An aspartate sits in a loop of Pleckstrin homology domain-containing family J member 1, among other acidic residues and close to several arginines and lysines. This charged surface is the site for an antibody Fv.

Target sequence: MRYNEKELRALSRQPAEMAAELGMRGPKKGSVVKRRLVKLVVNFLFYFRTDEAEPLGALLLERCRVSQEEPSAFSISFLEDPERKYHFECCGQEQCQAWVEALRRARWGSDSLEVMSICGKASSSTGMRSRR

Starting antibody: VH: QVQLQQSGAELVRPGASVTLSCKASGYSFTIHDIHWVKQTPVHGLEWIGTIYTSSGDTAYNQKFKGKAILTAGKSSSTAYMELRSLTSEDSAVYYCTGKDDDGQYWGQGTLVTVSA VL: DVVMTQTPLSLPVSLGDQASISCRSSQSLLENAGFTFLHWYLQKPGQSPNLLIYKVSDRASGVPDRFSGSGSGTDFTLKISRVEAEDLGVYFCSQASGESRTFGGGTKLEIK

Structure prediction before any mutation:
């Protein structure tokens, strides 16, 4: 059921493993870097406008590659859709490395997968806000 | 420049329903959620609810459930609010507001007057 | 629902005065990630509200630096260092934590 959007919005309000304001650019040609609030919750990377708590979208961290592109920048790309690539800019190398490590861990999950009971059966993030 | 253009003033009878519209225009096609707000001198600004235009999902202030129904035209960049079973307490200015990547925008407001 | 209480309801000033408006929430607006979605709007006569300050202290585009916001938790303040005629109108605080939103009752900034 694609209306699991309500569950994703609720999940976006749960405690984050990591959160920051980052520069973010979506995969569309000609897109520019925007400031976003970014929250890692379980295996979802939520991104928000800087002025409200409602998410713009979420990236489901499955079948994806997290790459450090520069000392302070990383990307997330999806194996089934190589054109779907998101770029992120951190304030420094330490923050960038911490994000890359956390995102890679979230991709594989942990032994405590209890989150599956609260994690919605959401469609991939391709249907959310990335194309808008 | 982005604008939210609201429908014109309404004069309606008690018990009737009215539908207000809010159309996004300009260069921005990134307005993803539209919020509706009621303004009266007594209560100030009250959030009515939100429509998420990508999915058609809605969220309502409990006070307005059953009074307001929010819909959107996916291809038309237009949000709608139906107000049902109107009473004099529904007389107000109603705003729509939305955001894109760069800013927040408010419609000009629609005056609804309910009179016998 | 989170109740937002503004004081004063009316604030008469002379041009050039400093002005201070208070907003208090019925529960903490601090998110677990450290964000606080407390915003300030100005509604000039005959106009719709316009965003002035977001996330407690960040000025919206084109807002002059005589406007400043501060506060945390449940207590927030908007200050205007030198009131100009274009600043007159009704100021609202709002919270946007979660899906619901609530507004303060408004503060009318007007000339003595």

No experiment stands behind what follows: structures and binding outcomes alike are computed. Antibody residues carry VH or VL and are numbered sequentially along each chain; residues without a chain label, such as that aspartate, D51, are the target's. Each variant is built on and compared with the current lead, the best design so far.

Does VH D101Y/VL A33V strengthen or weaken the complex with the target?

Prediction: Weakens it greatly. In CDR-H3, VH D101 forms a salt bridge with R36 and rests against K34, while VL A33 in CDR-L1 only grazes A19. The variant has no reliable pose. Added bulk may be the trouble, but either mutation could be responsible.

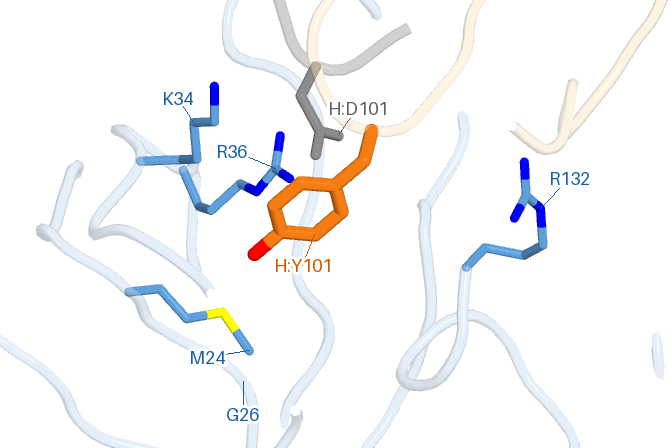
VH D101Y, laid onto the earlier pose near K34 and R36, with the old side chain gray, the new one orange and target residues blue. Throughout, dashed lines are the polar contacts of just the one model drawn; the text goes by what most predictions agree on, which may be fewer bonds.

What's the binding outcome of VH H32W/S55K?

Prediction: A reduction. VH H32 in CDR-H1 hydrogen-bonds to R129, and VH S55 in CDR-H2 to E5. Lysine might seem a natural partner for glutamate, but both replacements are larger, and the variant cannot be placed with confidence.

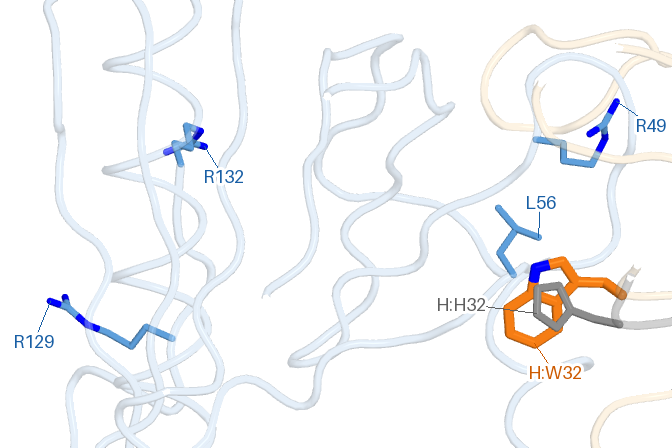
VH H32W with R129 and R132.

Is binding to the target enhanced by the VH T53D/D102W variant?

Prediction: No, sharply diminished. VH T53 has no stable contact, whereas VH D102 pairs with K34. Tryptophan cannot supply that negative charge, a plausible cost, though no dependable pose emerges to confirm it.

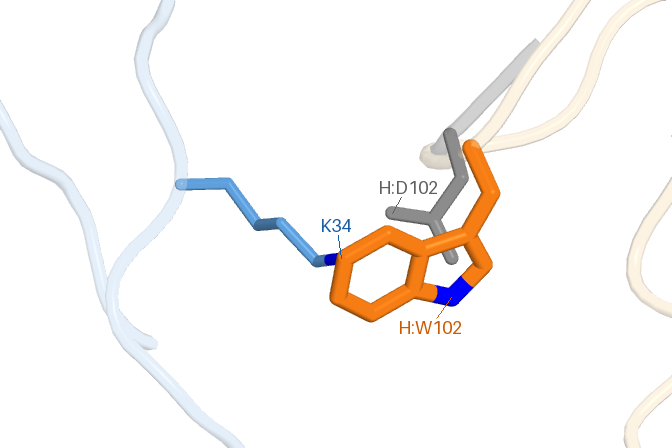
VH D102W, laid onto the earlier pose beside K34.

Does VH S54R strengthen or weaken the complex?

Prediction: Strengthens it, and this becomes the current lead. The CDR-H2 serine only brushes E5, and arginine brushes E5 and L56. VH S55 now packs against E5 and VL A33 against K39, while VH Y52 loses its hydrogen bond to E54. Positive charge near E5 may help, but the contacts offer no clear explanation.

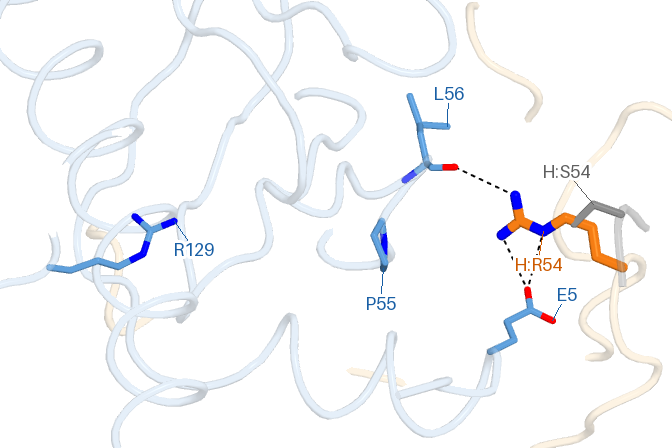
VH S54R with E5, P55 and L56.

What's the binding outcome of VH S55F/VL E99D?

Prediction: A large reduction, with no trustworthy pose. VH S55 hydrogen-bonds to E5 with a hydroxyl that phenylalanine lacks. In CDR-L3, VL E99 bridges to R9 but lies near the like-charged E54; aspartate keeps that charge on a shorter arm. The two effects cannot be separated.

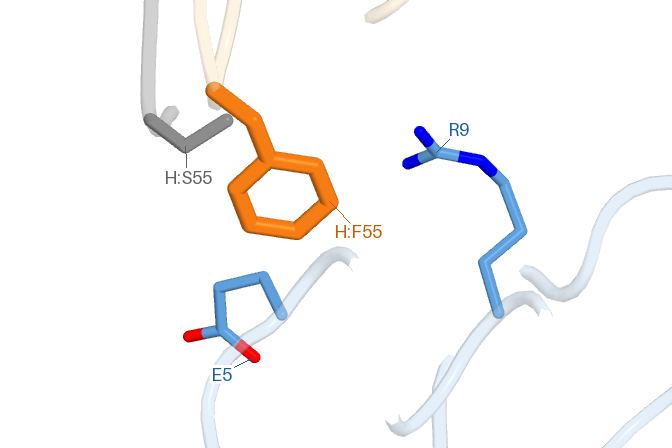
VH S55F with E5 and R9.

Is binding enhanced by VH S55G/VL N32V?

Prediction: No, greatly diminished. Glycine removes the hydroxyl facing E5, and valine replaces a polar CDR-L1 residue that skims the R13 to A16 stretch and K39. The pose is uncertain, but lost hydrogen-bonding capacity is a possible cause at either position.

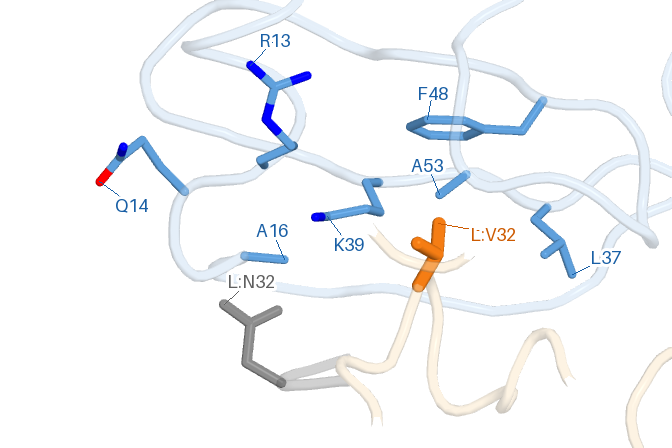
VL N32V, laid onto the earlier pose near R13, Q14, A16 and K39.

Does VH K99E strengthen or weaken the complex?

Prediction: Weakens it severely. This CDR-H3 lysine forms salt bridges with D51 and E52 and packs against R49 despite their shared charge. Reversing its charge leaves no convincing pose, probably because the acidic loop repels glutamate more than R49 attracts it.

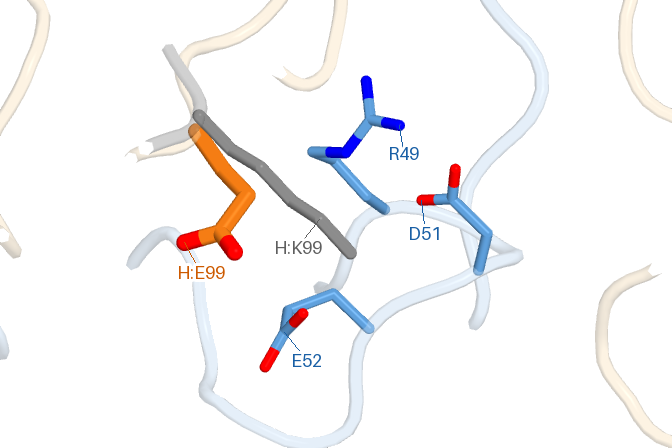
VH K99E with R49, D51 and E52.

What's the binding outcome of VH D100N/VL E99L?

Prediction: A reduction. VH N100 keeps the backbone hydrogen bond to R49 but drops a negative charge. VL L99 trades the R9 salt bridge for packing on R13. Elsewhere, VL K55 gains packing on L37, and VL D58 comes close to the like-charged E21. Which change costs most is unclear.

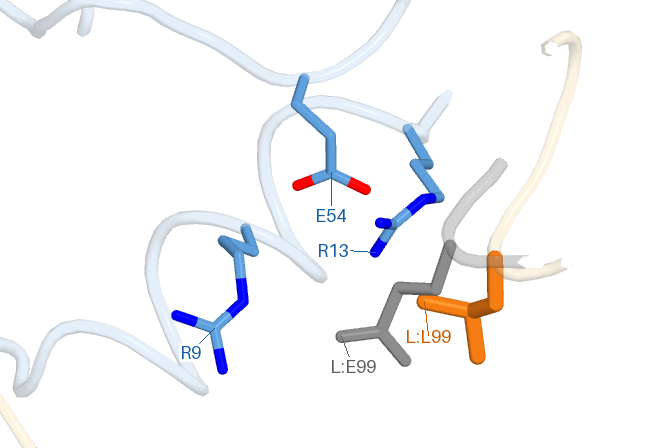
VL E99L with R9, R13 and E54.

Is binding enhanced by VH G103M/VL A96V?

Prediction: No, strongly diminished, and without a credible pose. VH G103 makes a backbone hydrogen bond to R49, and VL A96 lightly touches A53. Methionine may disturb a CDR-H3 shape that glycine permits, although the branched valine could also contribute.

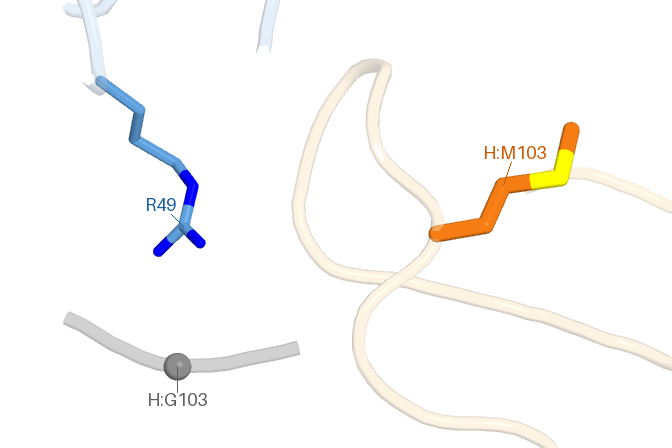
VH G103M, laid onto the earlier pose beside R49.

Does VH D102H/VL Y54N strengthen or weaken the complex?

Prediction: Weakens it. VH D102 bridges to K34 and makes a backbone hydrogen bond to R49, while framework residue VL Y54 lies against D51. The variant gives up both an acid and an aromatic surface, and its placement is unresolved.

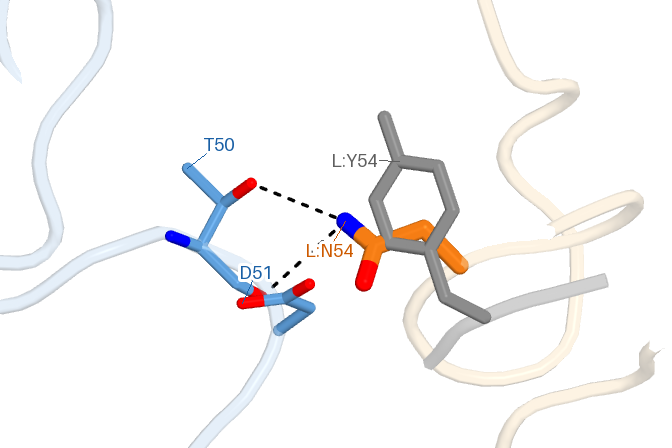
VL Y54N with T50 and D51.

What's the binding outcome of VL S97T?

Prediction: An improvement, so it joins the current lead. Serine and threonine both just graze A53, but VH Y52 regains its hydrogen bond to E54. The extra methyl may steady CDR-L3; the local contacts do not explain the gain.

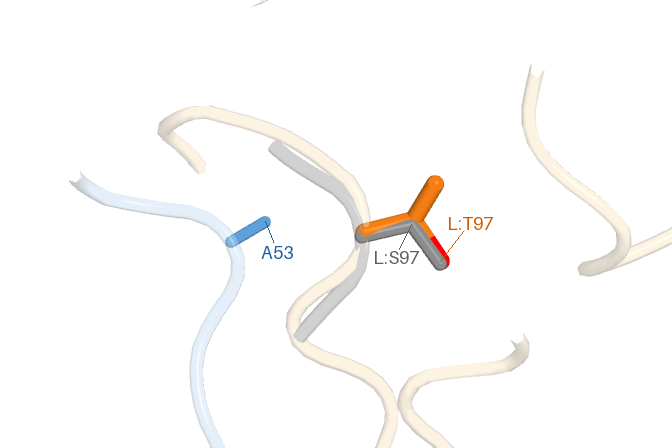
VL S97T beside A53.

Is binding enhanced by VH S55K/VL T97W?

Prediction: No, heavily diminished, with no reliable pose. Lysine again displaces the serine bonded to E5, and tryptophan puts a large ring system where threonine only skims A53. Crowding at either position is plausible.

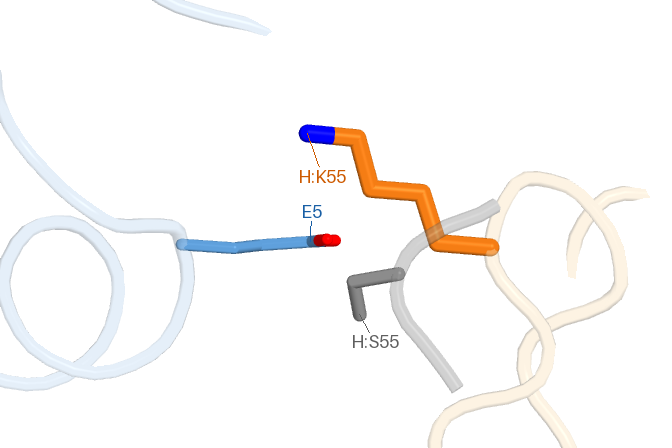
VH S55K beside E5.

Does VL A96D/E99I strengthen or weaken the complex?

Prediction: Strengthens it, and both mutations are kept. VL E99 by now only brushes R9, R13 and E54, whereas isoleucine packs on R13, probably using the arginine's hydrocarbon stem. VL D96 adds a faint touch on E52 to that on A53. VL K55 gains packing on L37, while VH K99 and VL R101 lose their salt bridges to E52. Leucine also reached R13 in a losing variant, so that contact alone guarantees nothing.

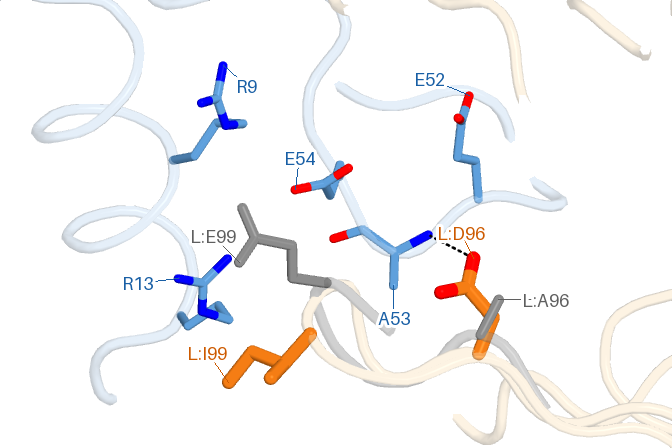
VL A96D/E99I with R9, R13, E52, A53 and E54.

What's the binding outcome of VL F37H?

Prediction: A steep reduction. This CDR-L1 phenylalanine packs against L37, D51, E52 and A53. With histidine, no confident placement remains, suggesting that a smaller, more polar ring cannot fill the same role.

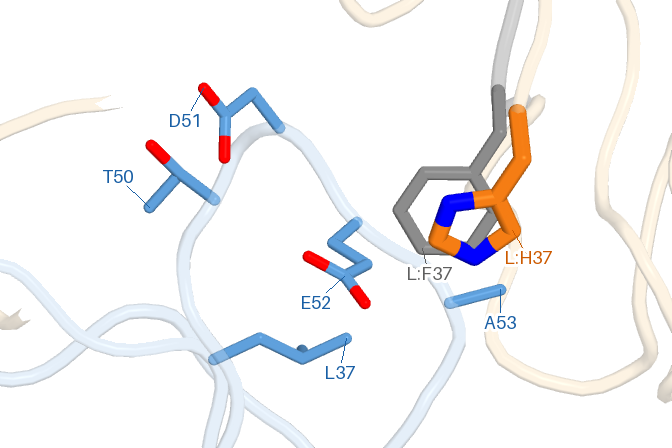
VL F37H with L37, D51, E52 and A53.

Is binding enhanced by VH S55Y/D57T?

Prediction: No, greatly diminished. VH Y55 merely brushes E5, and VH T57 takes over the hydrogen bond. That removes a like-charge pairing with E5 but sacrifices the salt bridge from VH D57 to R9. VH Y52 also loses its bond to E54. These losses apparently outweigh a salt bridge gained between VH D101 and R36.

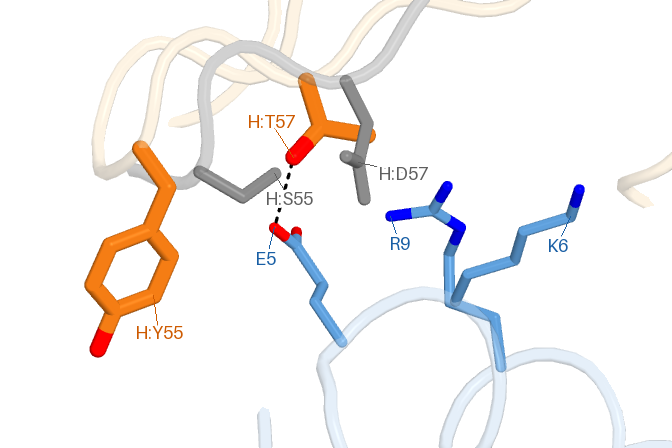
VH S55Y/D57T with E5, K6 and R9.

Does VL N32R strengthen or weaken the complex?

Prediction: Weakens it substantially. The asparagine now hydrogen-bonds to the backbone of R13; arginine packs on P15 instead. Although VH K99 recovers its bridge to E52, the result suggests that this position prefers a short polar side chain.

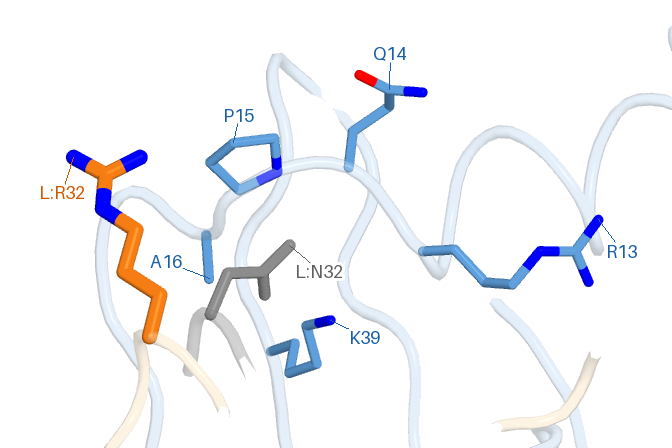
VL N32R with R13, P15 and K39.

What's the binding outcome of VH D101S/VL G98T?

Prediction: An improvement, and both are carried forward. VH S101 keeps the backbone hydrogen bond to R36, so an acid appears dispensable here. VL G98 skims R13, A53 and E54, and threonine only R13, but neighboring VL T97 gains a backbone hydrogen bond to R13. VH D102 loses a bridge to R36, and VL F37 its packing on D51. Neither mutation can be credited alone.

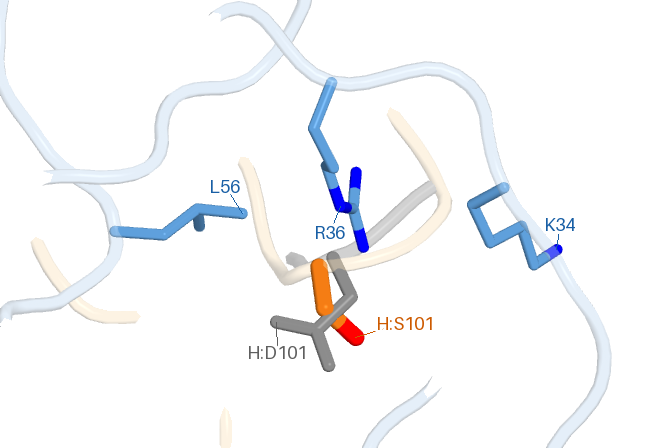
VH D101S with K34, R36 and L56.

The best design overall combines VH S54R/D101S with VL A96D/S97T/G98T/E99I. It has a confidently modelled interface and is predicted to bind far better than the starting antibody.

Final sequence: VH: QVQLQQSGAELVRPGASVTLSCKASGYSFTIHDIHWVKQTPVHGLEWIGTIYTRSGDTAYNQKFKGKAILTAGKSSSTAYMELRSLTSEDSAVYYCTGKDSDGQYWGQGTLVTVSA VL: DVVMTQTPLSLPVSLGDQASISCRSSQSLLENAGFTFLHWYLQKPGQSPNLLIYKVSDRASGVPDRFSGSGSGTDFTLKISRVEAEDLGVYFCSQDTTISRTFGGGTKLEIK

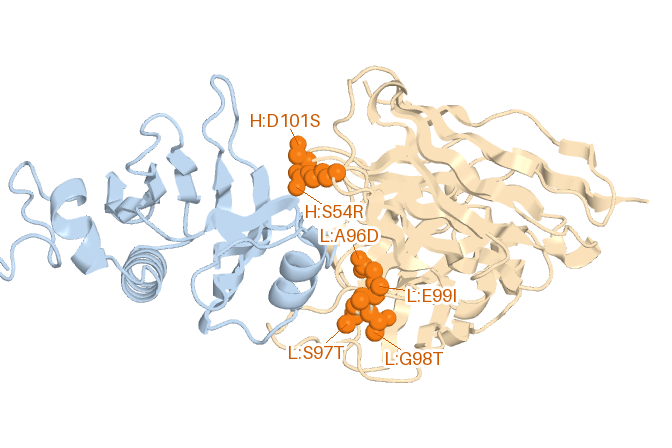
The final complex, with the target pale blue, the antibody pale orange and the mutated side chains as orange spheres.

For this target, the predictions favor a positive VH K99 facing D51, a hydrophobic ring at VL F37 against L37 and the acidic loop, and a short polar VL N32 at the R13 backbone. Single mutations support each of these.

Paired mutations suggest, less firmly, keeping the small hydroxyl of VH S55 at E5, the acids VH D57 at R9 and VH D102 at K34, the aromatic VL Y54 against D51, and the compact VH G103 at R49. The modelled gains come at lightly engaged positions: arginine at VH 54, threonine at VL 97, and a reworked CDR-L3 that meets R13 through backbone bonding and isoleucine packing. The predictions argue against reversing the charge at VH 99, placing bulky residues at VH 55, VH 101 or VL 97, and assuming that more salt bridges mean a better design.